Engineer: The target is an exosome protein from Thermocladium, possibly a single domain of it: MRCRIDKIEAEAHVHATEDQGRVVRALMNALGPGFDYEATSAQGHYGNPITIVRAVVDRSNGCPDRVASRLISMLGELDRQLLVLTADDRMEGGRLYLRLNKQAAYLGSMRLDDGGDVVRLIIYFNPGIAWGRDAKSLIGELVGQ

The starting design is a 67-residue minibinder: MSEILEKFKKRLGKKKMSEKDRKLVEEFFERLARNGNLSEKGLEKVAEKFLKWVEEEPEELIKFISR

Backbone model:
């Protein structure tokens, strides 16, 4: 069976005052069990230290469709409606950009968030699936499952 | 937040639609605003999408928000 999604990239920032384990938990709650992450040191706008925790799900882990479907099923009804409503703002070049509330994710809940301190995901659709599709239709199928 | 909501209600009130439909759209927008996961800029974008949708395909908007 051919995957509809080729890859999912997820990342979150660990600020100096935060526990890395909690941020990793937020990341892993969004992706589900069984994925590794990498931590990389970086600097924020003012040179303050941050750690970037990042995970990649690709076809070597099975079809990434399973991860996306699980995540969507965890969103509340209002968030699923919001996702469809704003689909044009979240899709670019066959990529779906999602932002999830970091604190909620740590607690095991998936909530859309347009703030700056979020769990950030990029979902890469297979080009053959995304070609010629408008964003609302493609996202509507994903949400409707 | 309440300023954005009041502006939206005022602009929506100028559109030709039934009072029942207007209240449904207002209530849905209020739920989005109360949900707390959109910034003011995010809510303004959604308001513009609703106003455009009401003008172009009001029946489809009502079906969408009534699900």
């Amino acid at each position: 069976m051919r995957c509809r999604i080729d890859k999912i990239e997820a990342e979150a920032h660990v600020h100096a005052t935060e526990d890395q384990g909690r941020v990793v938990r937020a990341l892993m709650n969004a992706l589900g069990p069984g994925f590794d992450y990498e931590a990389t040191s970086a600097q924020g706008h003012y040179g303050n230290p941050i750690t970037i925790v990042r995970a990649v799900v690709d076809r070597s882990n099975g079809c990434p469709d399973r991860v996306a479907s699980r995540l969507i099923s965890m969103l509340g009804e209002l968030d699923r409606q919001l996702l469809v409503l704003t689909a044009d703002d979240r899709m670019e070049g066959g990529r779906l950009y999602l932002r999830l509330n970091k604190q909620a994710a740590y607690l095991g809940s998936m909530r859309l968030d347009d703030g700056g301190d979020v769990v950030r995901l990029i979902i890469y659709f297979n080009p053959g699936i995304a070609w010629g599709r408008d964003a609302k239709s493609l996202i509507g199928e994903l949400v409707g499952q | 937040m309440s300023e954005i909501l009041e502006k939206f209600k005022k602009r929506l009130g100028k559109k030709k639609m039934s009072e029942k439909d207007r209240k449904l759209v207002e209530e849905f927008f209020e739920r989005l605003a109360r949900n707390g996961n959109l910034s003011e800029k995010g809510l303004e974008k959604v308001a513009e999408k609703f106003l455009k949708w009401v003008e172009e395909e009001p029946e489809e908007l009502i079906k969408f928000i009534s699900r």

How does it sit?

Analyst: Every structure and outcome here is a computational prediction, not a measurement. Binder residues F28, L32, L38, V46, F50, W53 and F64 cover a helical target patch made of L78, Q81, L82, V84 and L85. In the binder's loop between helices 2 and 3, N35 and N37 hydrogen-bond to target D79, and N37 and S39 to target D114. Binder K49 forms a salt bridge with target D89.

Engineer: How would you characterise the impact of L32A/G36P/G42A on the bound state?

Analyst: It is predicted to be about as stable, so the baseline stays. Shortening L32 in helix 2 removes most of its packing on target L78 and L82. P36 in the loop has no steady contact, and A42 in helix 3 only grazes target D114, as glycine does. Binder N35 loses its hold on target L78 and R111, while N37, S39 and K45 gain packing on target D113, D114 and D89. Gains and losses may cancel.

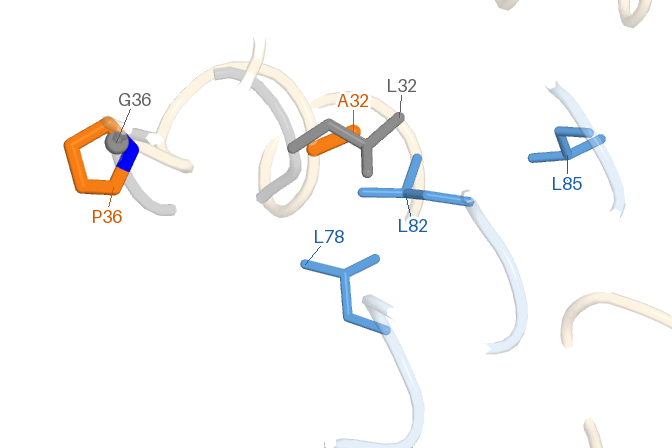
L32A and G36P near target L78, L82 and L85, with old side chains gray, new ones orange and target residues blue. The close-ups each come from a single predicted structure, whose polar contacts are dashed; only those that persist from model to model count as bonds in the text.

Engineer: Does binding get worse or better with G36W?

Analyst: Worse, the prediction says. G36 has no steady target contact, and the tryptophan mutant cannot be placed with confidence. A large ring may crowd this loop, though the contacts cannot confirm that.

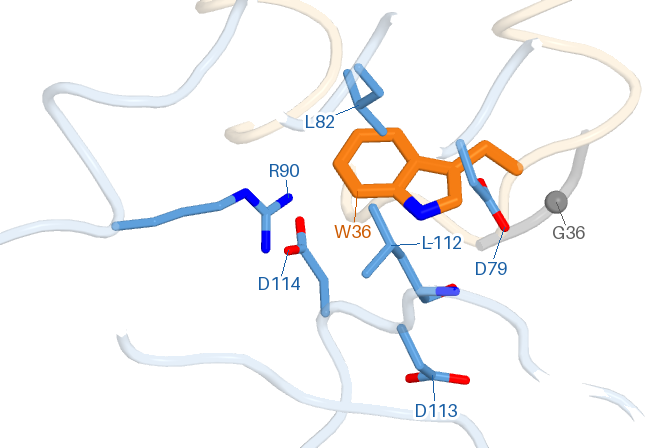
G36W with target D79, L82, R90 and L112 to D114.

Engineer: In which direction does G36E/F50W/I65N/R67V move binding?

Analyst: Sharply downward in the prediction, with no reliable pose. In the baseline, F50 in helix 3 rests on target L85, while I65 and R67 only brush the target around Q81. Tryptophan may be too large at 50, or the glutamate may sit badly near the target's aspartates, but the changes cannot be judged separately.

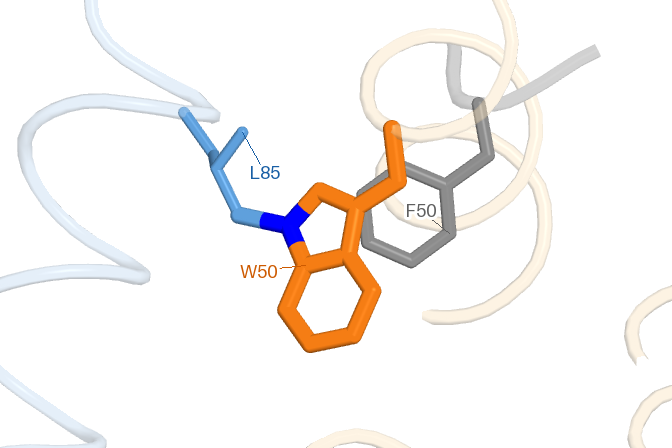
The F50W change beside target L85.

Engineer: How does S39G alter the interaction?

Analyst: The modelled interaction is diminished. S39 hydrogen-bonds to target D114 through both backbone and side chain, whereas glycine here holds no steady contact. Binder N35 also loses its bond to target R111, and K49 its packing on target T86. The hydroxyl probably helps anchor the loop.

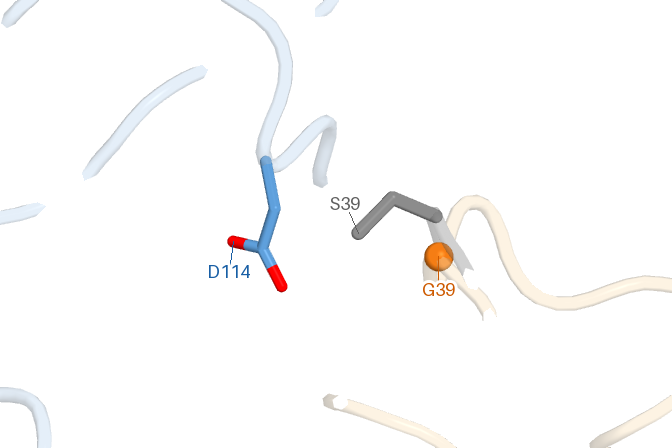
S39G beside target D114.

Engineer: What happens to binding if we go with L32N?

Analyst: It is expected to get much weaker, and the pose becomes uncertain. L32 lies against target L78 and L82, which offer a polar amide no hydrogen-bond partners. Since the mutant containing A32 holds level, polarity may cost more here than lost bulk.

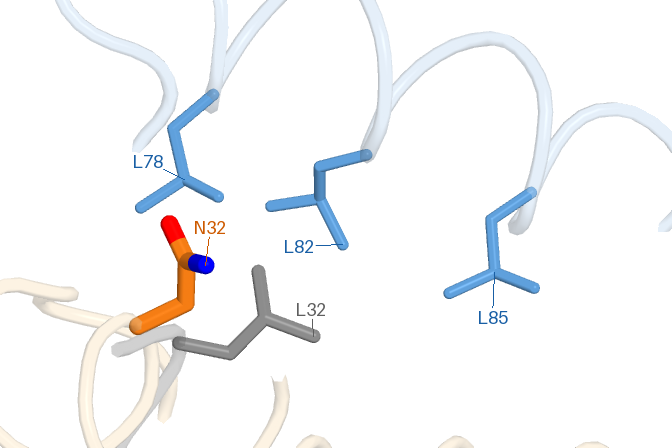
L32N laid onto the baseline's pose, with target L78, L82 and L85.

Engineer: What does S39D do to the bound state?

Analyst: It is predicted to destabilise it. The serine's bonds to target D114 disappear, the aspartate finds no lasting contact, and binder K49 comes off target T86. A hydroxyl can donate a hydrogen bond to a carboxylate, while another carboxylate would be expected to repel it.

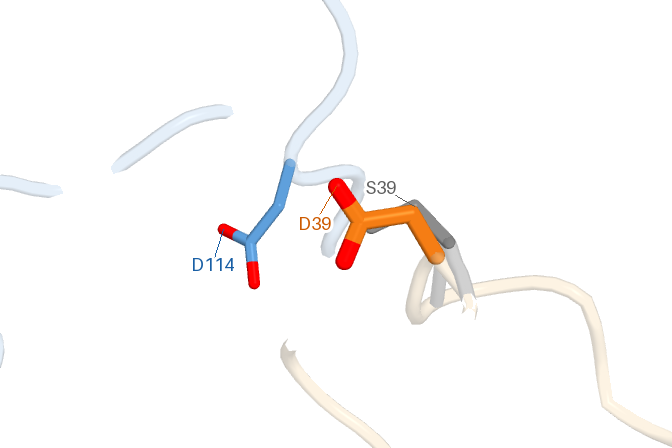
S39D beside target D114.

Engineer: Is binding worse or better with R31A?

Analyst: Most likely neither, going by the prediction. R31 in helix 2 just reaches target L78, and alanine packs against it. That brings no clear gain, and the arginine's charge seems dispensable. The baseline is unchanged.

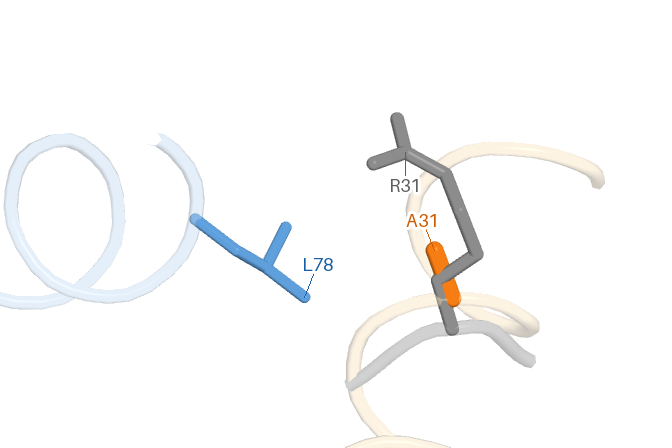
R31A beside target L78.

Engineer: Which way does binding go with L32Y/V46L/K49M/F50Y?

Analyst: Predicted binding falls steeply, and no dependable pose emerges. Baseline residues L32, V46 and F50 all meet target leucines, so enlarging them together may overfill the interface. Methionine also cannot make K49's salt bridge with target D89. No single change can take the blame.

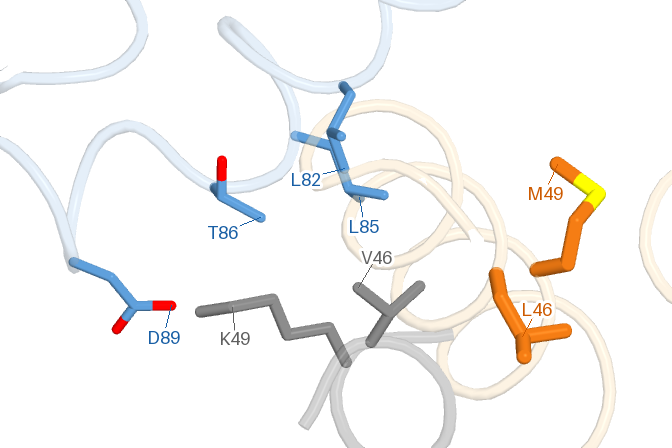
K49M and V46L laid onto the baseline's pose, with target L82, L85, T86 and D89.

Engineer: How does L32K/F50P/R67M affect the interaction?

Analyst: The computed interaction is greatly diminished, with no trustworthy placement. Lysine puts a charge where L32 meets target L78 and L82. Proline replaces the ring resting on target L85 and could kink helix 3. Either might suffice, while R67 has only a marginal contact to lose.

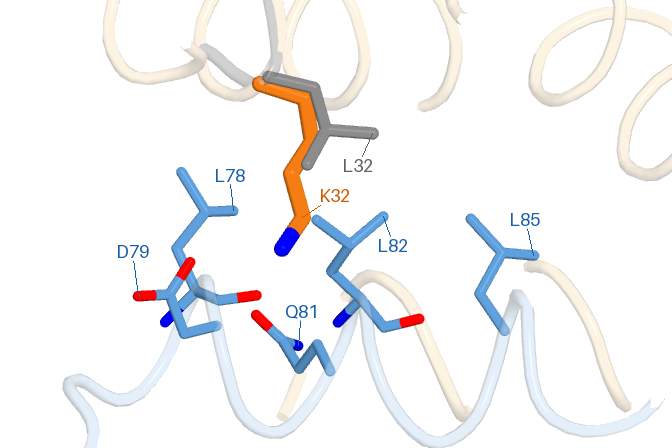
L32K laid onto the baseline's pose, with target L78, D79, Q81, L82 and L85.

Engineer: What if we go with S39E?

Analyst: Predicted binding gets weaker. Glutamate skims target D114 and G115 without replacing the serine's hydrogen bonds, and binder K49 again leaves target T86. Glycine, aspartate and glutamate all lose the bonds to D114, which suggests that this loss matters beyond any charge repulsion.

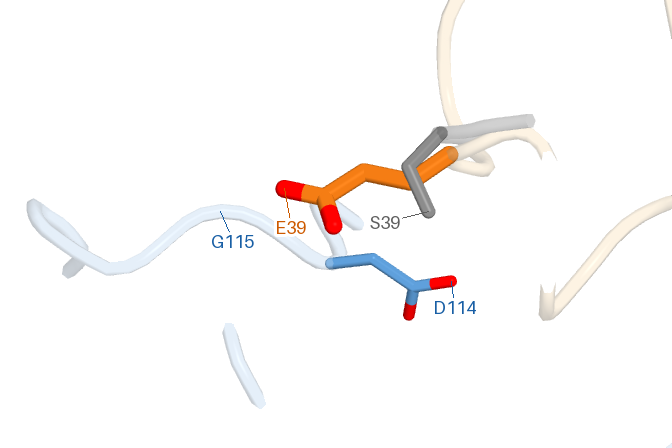
S39E with target D114 and G115.

Engineer: What is the impact of G42T on the bound state?

Analyst: It is predicted to be stabilised, and this mutant becomes the baseline. G42 hardly reaches target D114, but threonine hydrogen-bonds to it. Binder N37 shifts from target L112 to D113, N35 leaves target L78, and S39 and K45 gain packing on target D114 and D89. Similar shifts accompany the mutant containing A42 without a gain, so the hydroxyl is the likely benefit.

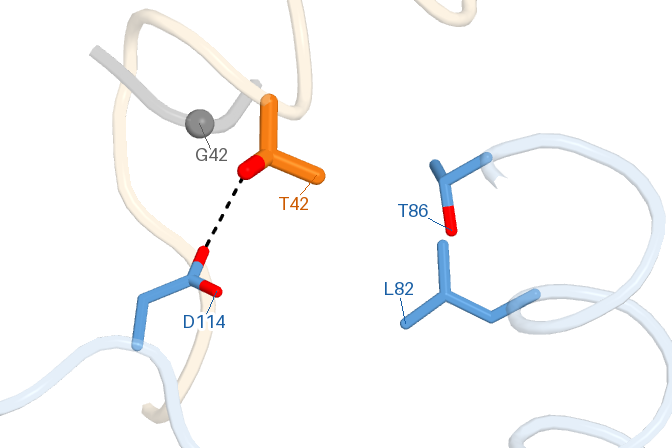
G42T with target L82, T86 and D114.

Engineer: Does R31Q/L38V/S39G make binding worse or better?

Analyst: Better, according to the prediction, so these changes join T42 in the baseline. Q31 packs on target L78, which arginine only grazes, while the shorter V38 largely withdraws from target L82. G39 keeps a backbone hydrogen bond to target D114. Binder N37 gains a bond to target N101, and V46 gains packing on target L85.

S39G alone is unfavourable in the starting design. Perhaps T42 now supplies the hydroxyl that D114 needs, or perhaps the accompanying changes compensate.

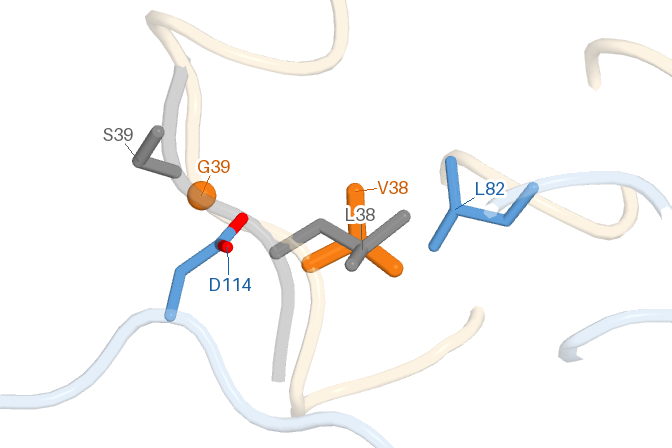
S39G and L38V with target L82 and D114.

Engineer: What direction does binding take with F28M/N35T/F64L?

Analyst: Far downward, as modelled. M28 still meets target L78, Q81 and L85, L64 keeps F64's contacts with target Q81, V84 and L85, and position 35 stays marginal. Binder N37 loses target N101 and K45 loses target D89, although K49 gains a salt bridge to D89 and W53 packs on target K136. These swaps hardly explain so large a drop. The aromatic rings may fill the interface better, but neither is changed alone.

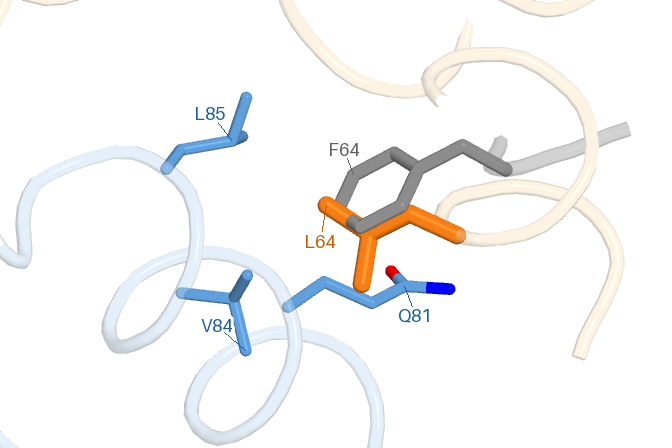
F64L with target Q81, V84 and L85.

Engineer: How does M1S alter the interaction?

Analyst: It is enhanced in the prediction, and S1 is carried forward. Neither residue at the binder's N-terminus steadily touches the target, so the contacts offer no explanation.

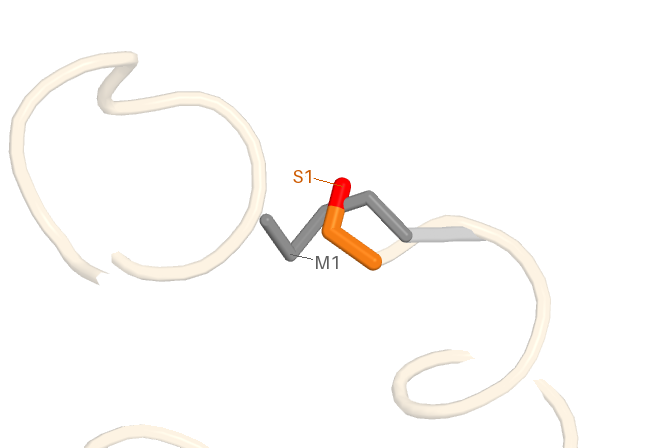
M1S, with no target residue close enough to be drawn.

Engineer: What happens to binding with I65Y?

Analyst: It is expected to weaken. I65 in helix 4 lightly touches target Q81, and tyrosine has no steady contact. Neighbouring F64 loses its backbone bond to Q81 and its packing on target V84. Binder K49 and W53 gain packing on target L85, and E60 pairs with target K136, apparently without compensating. The larger ring may displace helix 4.

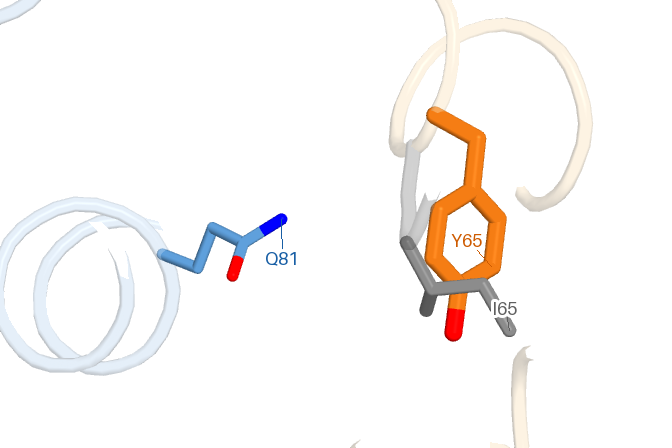
I65Y beside target Q81.

Engineer: How does the bound state respond to A33V/G36P/F50L/I65V?

Analyst: It is predicted to be stabilised, making this the baseline. Positions 33 and 36 have no steady target contact before or after. L50 takes over the packing on target L85, and V65 brushes target Q81 as isoleucine does. Binder K49 gains a salt bridge with target D89, and W53 packs on L85. A smaller residue at 50 might let helix 3 settle closer, and proline might stiffen the loop, but neither effect is isolated.

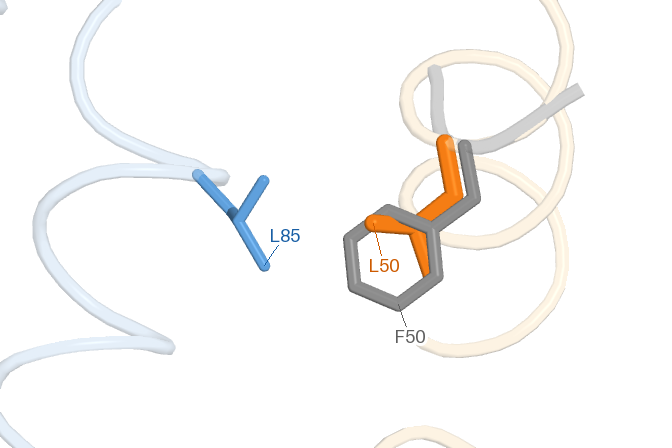
F50L beside target L85.

Engineer: Which design is best overall?

Analyst: That last mutant, which is predicted to bind far better than the start and has a confidently modelled interface. It carries M1S/R31Q/A33V/G36P/L38V/S39G/G42T/F50L/I65V: SSEILEKFKKRLGKKKMSEKDRKLVEEFFEQLVRNPNVGEKTLEKVAEKLLKWVEEEPEELIKFVSR

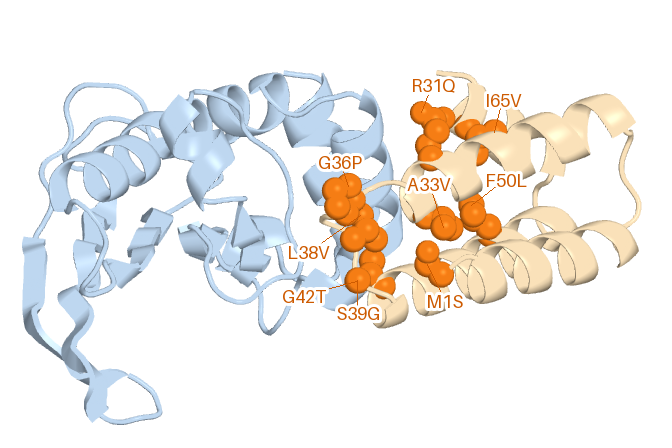
The final complex, with the target pale blue, the binder pale orange and side chains that differ from the start as orange spheres.

Engineer: What does this target want from a binder?

Analyst: The predictions favor nonpolar cover over target L78, L82, V84 and L85, supplied by binder F28, L32, V46, L50, W53 and F64. They favor keeping 32 nonpolar and, less certainly, keeping the rings at 28 and 64, while leucine suffices at 50.

Target D114 appears to want hydrogen-bond donors: the backbone around 37 to 39, plus a small hydroxyl side chain, best represented by T42. Basic residues suit the acidic edges, with binder K45 and K49 at target D89 and binder R67 at target E77.

The predictions disfavor acids at 39, removing S39's hydroxyl with nothing to compensate, bulky rings at 36 or 65, and enlarging several residues over the target's leucines at once.